Q: A tryptophan sits in the patch this nanobody faces, on an Actinomycetes protein containing a methylated-DNA-[protein]-cysteine S-methyltransferase DNA binding domain.

The target is: MVDPEPDEYSQDVLDLVERIPSGRVMSYGDIAEYLERGGPRQVGAVMAGWGGAVPWWRVVRADGRPPSCHEARALSHYASEATPMRPRSDRVDMRRARWEGPQGL

The starting nanobody is: EVQLLESGGGEVQPGGSLRLSCAASGFTLSTGIMSWYRQAPGKQREWVSTIIGYEGTKYAESVKGRFTISRDNAKNTLYLQMSSLRAEDTAVYYCAKFNFGIPRRREGPHSWGQGTLVTVKP

Structure prediction before any mutation:
Amino acid sequence: MVDPEPDEYSQDVLDLVERIPSGRVMSYGDIAEYLERGGPRQVGAVMAGWGGAVPWWRVVRADGRPPSCHEARALSHYASEATPMRPRSDRVDMRRARWEGPQGL
Amino acid sequence: EVQLLESGGGEVQPGGSLRLSCAASGFTLSTGIMSWYRQAPGKQREWVSTIIGYEGTKYAESVKGRFTISRDNAKNTLYLQMSSLRAEDTAVYYCAKFNFGIPRRREGPHSWGQGTLVTVKP
Repeated sequence: MVDPEPDEYSQDVLDLVERIPSGRVMSYGDIAEYLERGGPRQVGAVMAGWGGAVPWWRVVRADGRPPSCHEARALSHYASEATPMRPRSDRVDMRRARWEGPQGL
Repeated sequence: EVQLLESGGGEVQPGGSLRLSCAASGFTLSTGIMSWYRQAPGKQREWVSTIIGYEGTKYAESVKGRFTISRDNAKNTLYLQMSSLRAEDTAVYYCAKFNFGIPRRREGPHSWGQGTLVTVKP
């Protein structure tokens, strides 16, 4: 059965990703930890099915590697957003770019 | 405010084609989750197709291979190209935006257009 819309968990993931500021990123694990539900694999499944609706390039692997299926497009976004990158690398500098999630207001 | 306006409906013979349009305002179509739904007289509204932001399309089994969802970002307009039309495709077709997060809590699960009637003659 093809789902016409994301389920509640998928919606929570997408809502969080939508809020990641330009120039910042979260890992799949960071998202799972913030939501206190699921794990990196489940977040990855949401992004694979619905990620096109949000700034998907701002979700990266824990070591800063961009999403594998659209690496060149992700790198272009990081350049335009001035996302901190590791020297001589296509990896995001997680120490400088990692977003901790909404802080309230 | 999100506003959706459908057009392009009409009468068509079985096997014919129509293209529906949905002009959107109050948000940018290049992001988000947009769908077509339809409702035949006396039946529940049913899902037809979904387009997901920059990429990704989904189709109900009953229309797969016959209908194509697309968009034109410059015109902020969603399309449904319908072909090989059948009598059972007769319905009012609605354009919908799926709301999640804060918009969902204020506006409900979907923002709907007013619909456009497609009639496939017997």

How are changes to it judged?

A: Every effect rests on how a model rates a predicted interface, so structures and outcomes alike are computed, not measured. Your tryptophan is target Trp50, numbering sequentially along each chain with no antibody scheme. Changed residues always belong to the binder, and those they touch to the target.

Q: What do Gly53Leu, Lys58His and His110Asn do?

A: In CDR2, Gly53 grazes Gly52 and Ala53, and Lys58 rests against Val2 and Trp50. His110 in CDR3 hydrogen-bonds to Glu5. The candidate is predicted to be strongly deleterious. It has no reliable pose, so contacts cannot explain why.

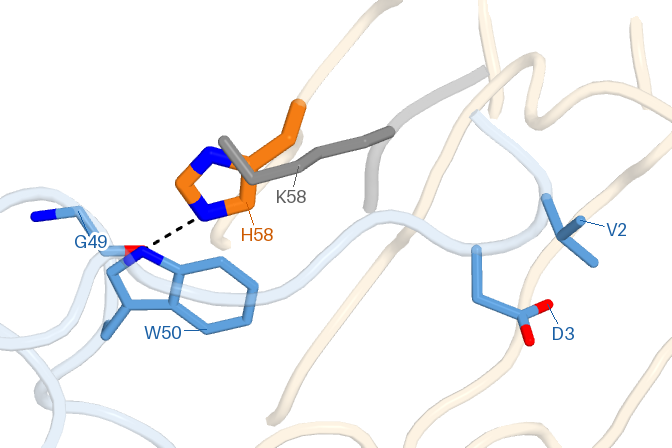
Lys58His near target Val2, Gly49 and Trp50, with the old side chain gray, the new one orange and target residues blue. Here and below, any dashes link polar atoms that lie close in one sampled model; only those that persist from model to model count as bonds in the text.

Q: And Ile33Glu, Phe100Pro and Arg104His?

A: Ile33 in CDR1 touches Pro6, Trp50 and Ala53. In CDR3, Phe100 covers Gln11, Leu14, Asp15 and Val54, and Arg104 hydrogen-bonds to Gln11. These changes are expected to hurt badly, and no dependable complex emerges. Putting charge against a nonpolar patch may contribute.

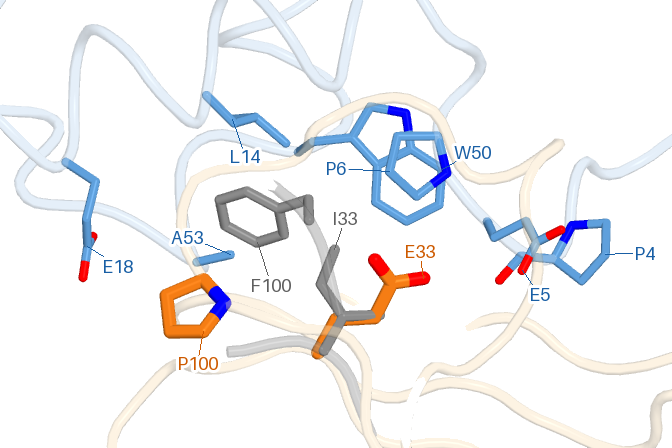
Phe100Pro and Ile33Glu on the earlier pose, near target Pro6, Leu14 and Trp50.

Q: What about Tyr54Ala with Phe100Gly?

A: Tyr54 in CDR2 pairs its backbone with Gly52, while Phe100 lies against the helix carrying Leu14. The prediction is strongly deleterious, with the binder's placement uncertain. Removing both rings plausibly sacrifices packing surface.

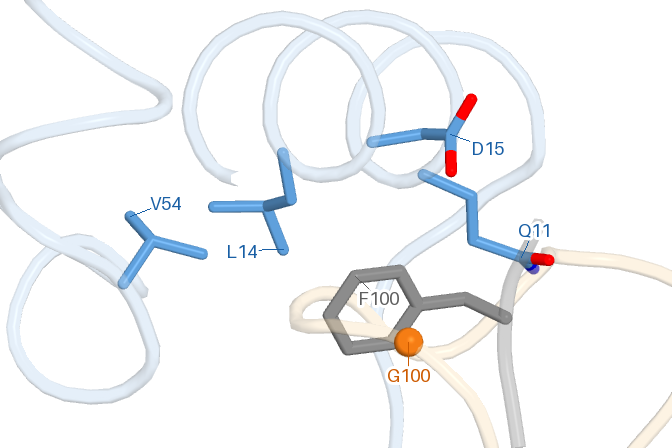
Phe100Gly on the earlier pose, near target Gln11, Leu14, Asp15 and Val54.

Q: How about Lys58Leu, Phe98Tyr and Phe100Pro?

A: Lys58 meets Val2 and Trp50, Phe98 in CDR3 meets Glu5, Pro6 and Gln11, and Phe100 covers Leu14. This set is expected to hurt greatly. No trustworthy pose results; proline may distort CDR3, though its effect is not isolated.

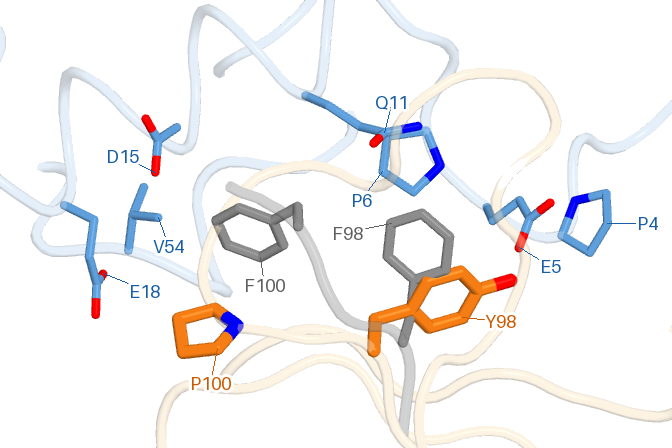
Phe100Pro and Phe98Tyr on the earlier pose, near target Glu5, Pro6 and Gln11.

Q: What happens with Thr50Gly and Ile52Asn?

A: In CDR2, Thr50 brushes Pro4, and Ile52 nestles against Trp50, Gly52 and Ala53. The pair is predicted to be highly deleterious, so the start remains the best design so far. The pose is unresolved, but a polar amide probably suits that nonpolar surface poorly.

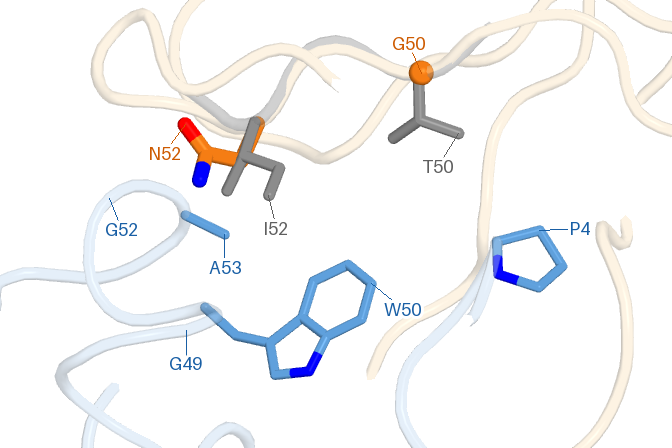
Ile52Asn and Thr50Gly on the earlier pose, near target Pro4, Trp50 and Ala53.

Q: And Pro109Lys with His110Tyr?

A: Pro109 in CDR3 has no steady partner, and His110 hydrogen-bonds to Glu5. The changes are predicted to be beneficial, and both carry forward. Lys109 lies against Glu5 and forms a salt bridge, while Tyr110 keeps the hydrogen bond. The added charge pairing is a likely reason.

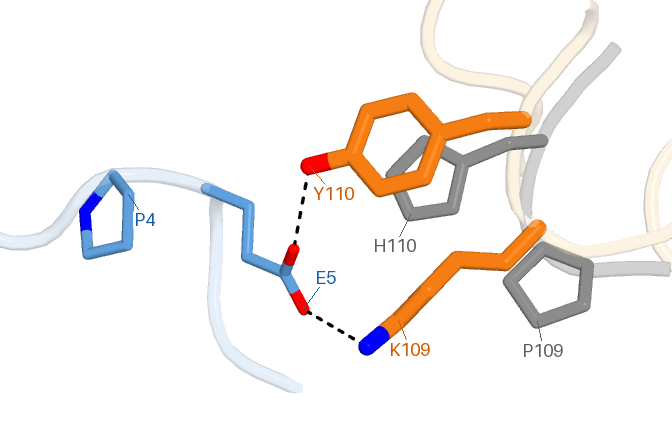
His110Tyr and Pro109Lys beside target Pro4 and Glu5.

Q: What do Thr50Asn and Tyr110Leu do?

A: Thr50 hardly reaches Pro4, and Tyr110 bonds to Glu5. This candidate is expected to hurt. Asn50 gains a hydrogen bond to the Pro4 backbone, but Leu110 only skims Glu5, and binder Tyr54 loses a contact with Arg73. Leucine's side chain cannot hydrogen-bond, which may outweigh the gain.

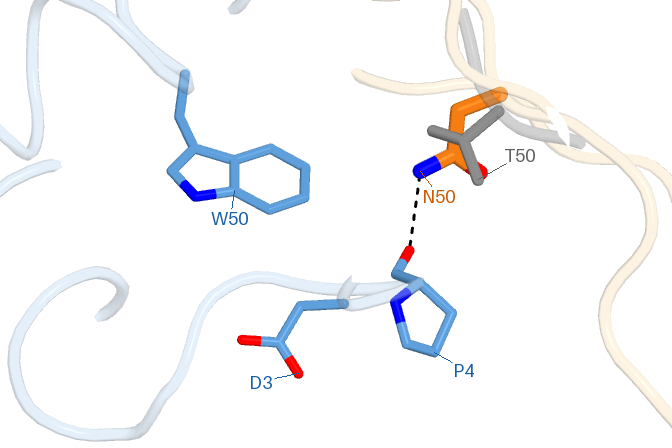
Thr50Asn beside target Asp3, Pro4 and Trp50.

Q: How about Thr31Met, Ile33Val and Phe100His?

A: Thr31 in CDR1 grazes Ala53, Ile33 spans Pro6, Trp50 and Ala53, and Phe100 covers Gln11, Leu14 and Asp15. A strongly deleterious effect is predicted. Met31 reaches Val54 and Pro55, and His100 touches Leu14 and hydrogen-bonds to Asp15 and Glu18, but Val33 retains only Trp50. New polar bonds apparently fail to replace the lost packing.

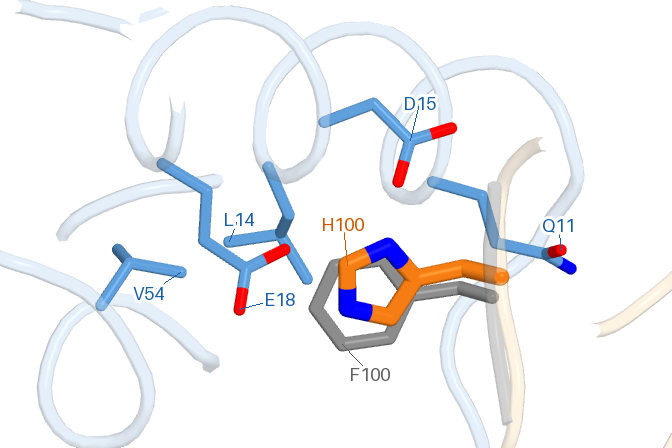
Phe100His beside target Leu14, Asp15 and Glu18.

Q: And Ser35Arg, Ile52Pro and Gly53Arg?

A: Ser35 in CDR1 brushes Pro4, Ile52 sits against Trp50, Gly52 and Ala53, and Gly53 skims Gly52. Together the changes are expected to hurt severely. No convincing pose appears; two long arginines may crowd the interface, and proline may bend CDR2.

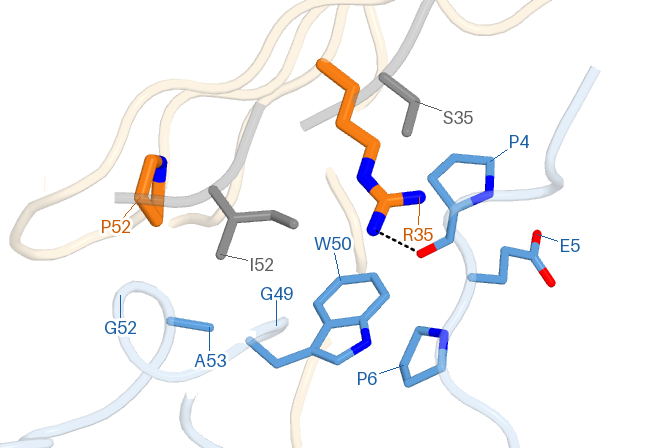
Ile52Pro and Ser35Arg near target Pro4, Trp50 and Gly52.

Q: What about Ile52Asp with Lys58Leu?

A: Both old residues touch Trp50, with Ile52 also on Gly52 and Ala53, and Lys58 on Val2. The prediction is strongly deleterious. The binder shifts, leaving Asp52 against Gly52 and Leu58 against Met1. Neither now covers the tryptophan, a plausible cost despite new backbone bonds elsewhere.

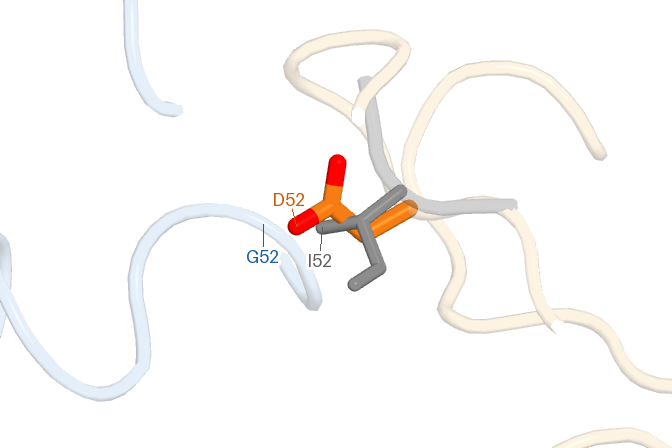
Ile52Asp beside target Gly52, with the old binder overlaid on the new pose.

Q: And Ile33Leu with Lys109Pro?

A: Ile33 bridges Pro6, Trp50 and Ala53, and Lys109 pairs with Glu5. These changes are expected to hurt. In a shifted pose, Leu33 keeps only Trp50, Pro109 has no lasting contact, and binder Lys58 leaves Val2 and Trp50. Either altered branching or the missing salt bridge could be responsible.

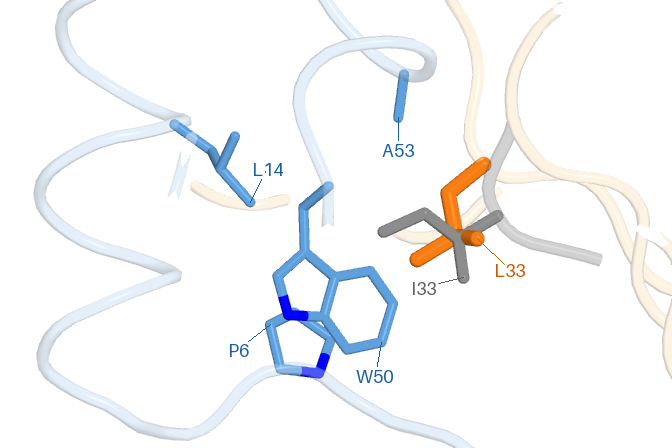
Ile33Leu near target Pro6, Trp50 and Ala53.

Q: What do Phe100Leu, Glu107Asp and Tyr110Asp do?

A: Phe100 lies on Gln11, Leu14 and Asp15, Glu107 in CDR3 has no regular partner, and Tyr110 bonds to Glu5. The candidate is predicted to be deleterious. Leu100 touches only Leu14, Asp107 stays unengaged, and Asp110 puts negative charge near Glu5, suggesting repulsion.

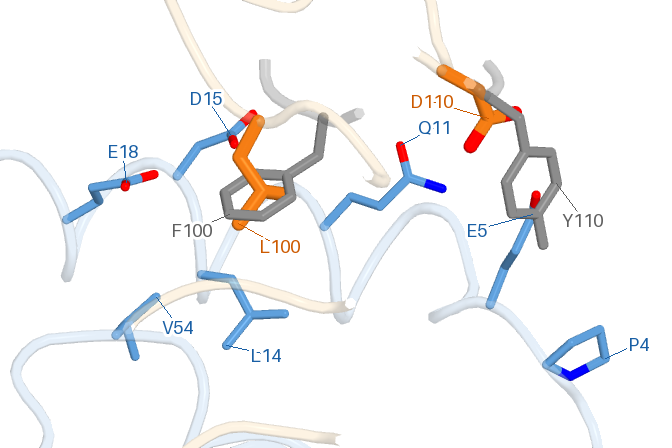
Phe100Leu and Tyr110Asp near target Glu5, Gln11 and Leu14.

Q: How about Ile52Leu with Tyr54Trp?

A: Ile52 touches Trp50, Gly52 and Ala53, and in the best design so far Tyr54 leans on Arg73. The pair is expected to help and is carried forward. Leu52 keeps the same partners, while Trp54 bonds backbone to backbone with Gly52 and contacts Val54, Trp57 and His77. Binder Glu55 also gains a backbone bond to Gly52, and Thr31 hydrogen-bonds to Glu18 and Ala53. Closer seating of CDR2 may explain the gain.

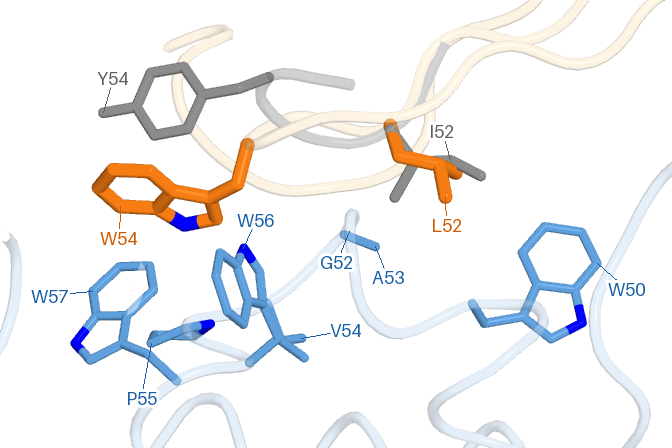
Tyr54Trp and Ile52Leu near target Trp50, Gly52 and Trp57, with the old binder overlaid on the new pose.

Q: And Trp54Tyr, Glu55His and Phe100Leu?

A: Besides their backbone bonds to Gly52, Trp54 touches Val54, Trp57 and His77, and Glu55 touches Trp56, hydrogen-bonds to His70 and forms a salt bridge with Arg73. Phe100 covers Gln11, Leu14 and Asp15. The predicted effect is beneficial, and all three changes stay.

Tyr54 now lies along the whole stretch from Gly52 to Trp57, with a backbone hydrogen bond to Arg73. His55 fits against Gly52, Trp56, His70 and Arg73, and both backbone bonds to Gly52 persist. Leu100 touches Gln11 and Leu14, and binder Gly101 gains a backbone bond to Asp15. Broader CDR2 packing may outweigh losing the salt bridge and the Thr31 bonds.

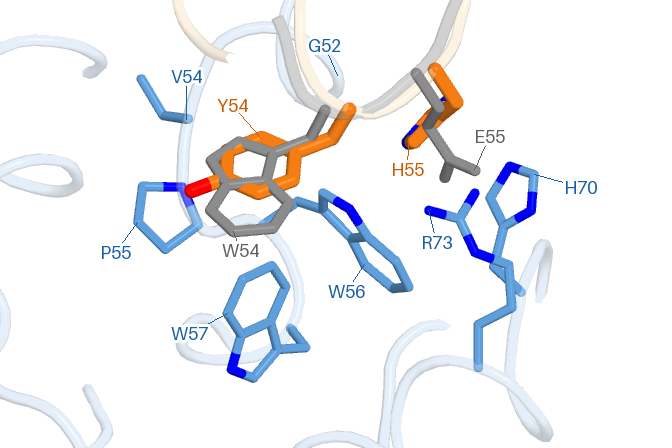
Trp54Tyr and Glu55His near target Gly52, Trp56, His70 and Arg73.

Q: What about Thr31Leu, Leu52Ile and His55Glu?

A: Thr31 grazes Ala53, Leu52 meets Trp50, Gly52 and Ala53, and His55 sits among Gly52, Trp56, His70 and Arg73. This is expected to hurt greatly. Leu31 rests on Ala53, Ile52 keeps the same partners and Glu55 regains the Arg73 salt bridge, but binder positions 53 to 55 lose their backbone bonds to Gly52. That pairing seems to matter more than the salt bridge.

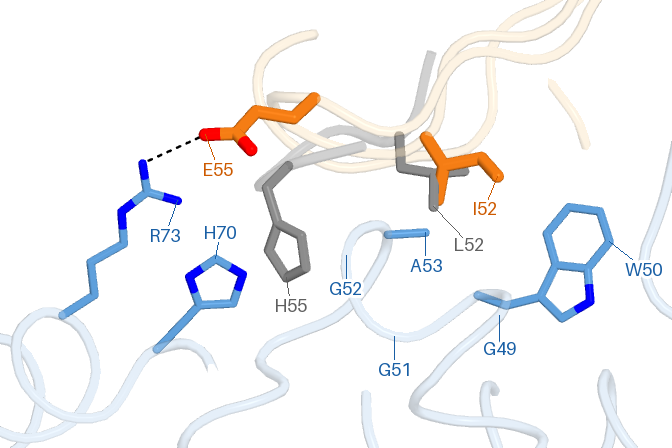
Leu52Ile and His55Glu near target Trp50, Gly52 and Arg73.

Q: What happens with Gly32Phe, Lys58Tyr and Lys109His?

A: Gly32 in CDR1 pairs backbones with Ala53. Lys58 touches Val2 and Trp50 and bonds to the Gly49 backbone, and Lys109 pairs with Glu5. The set is predicted to be highly deleterious. The binder sits differently, with Phe32 on Arg19, Tyr58 on Asp3 and Trp50, and His109 bonded to Glu8. Perhaps the previous pose cannot accommodate the added rings.

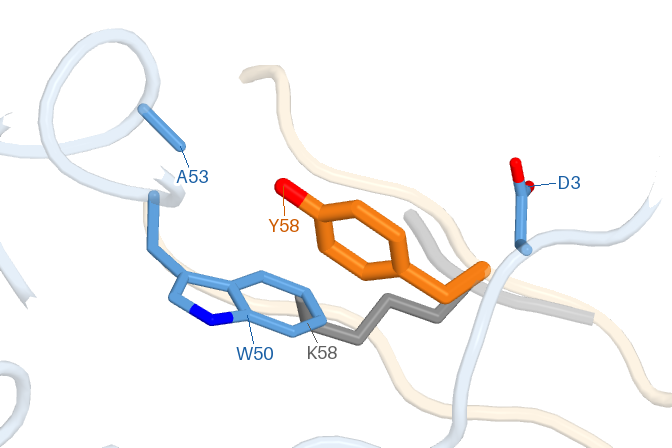
Lys58Tyr near target Asp3, Trp50 and Ala53, with the old binder overlaid on the new pose.

Q: And Leu52Asp, Tyr54Phe and Tyr110Lys?

A: Leu52 covers Trp50, Gly52 and Ala53, Tyr54 follows Gly52 through Trp57, and Tyr110 bonds to Glu5. These changes are expected to hurt badly. Lys110 forms a salt bridge with Glu5, but Asp52 merely brushes Gly49, Phe54 settles on Gly51, Gly52, Trp56 and His70, and binder Gly32 and Gly53 lose their backbone bonds. Charge at position 52 is again a suspect.

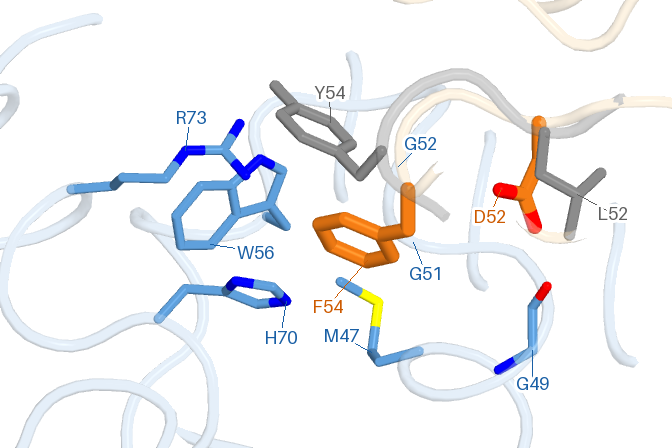
Tyr54Phe and Leu52Asp near target Gly49, Gly52 and Trp56, with the old binder overlaid on the new pose.

Q: Which candidate ranks highest overall?

A: The one carrying Ile52Leu, Glu55His, Phe100Leu, Pro109Lys and His110Tyr. Together they are predicted to be strongly beneficial relative to the start, with a confidently modelled interface.

Its sequence is: EVQLLESGGGEVQPGGSLRLSCAASGFTLSTGIMSWYRQAPGKQREWVSTILGYHGTKYAESVKGRFTISRDNAKNTLYLQMSSLRAEDTAVYYCAKFNLGIPRRREGKYSWGQGTLVTVKP

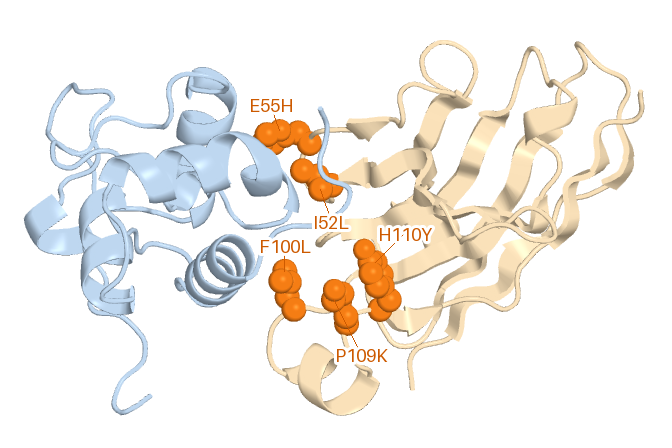
The whole complex, with the target pale blue, the binder pale orange and side chains that differ from the start as orange spheres.

Q: What does this target want from a binder?

A: The predictions favor aliphatic side chains around target Trp50 and Ala53, supplied by binder Ile33 and Leu52, with Lys58 alongside and framework Trp47 on target Val2 and Pro4. They also favor close backbone pairing, from binder Gly32 to target Ala53 and from binder Gly53, Tyr54 and His55 to target Gly52, with those two rings lying against target Trp56.

In CDR3, they favor nonpolar Phe98 and Leu100 over target Pro6, Gln11 and Leu14, with Arg104 bonding to Gln11. Target Glu5 appears best met by a positive charge at binder position 109 and a hydrogen-bond donor at 110.

Because the changes come in groups, each single-position preference is an inference. Still, the predictions argue against polar residues or proline at binder position 52, replacing Ile33 or Lys58, bulk at 32 or 53, glycine or proline at 100, and an acid at 110. They also disfavor buying a new salt bridge at the cost of nonpolar packing or backbone pairing.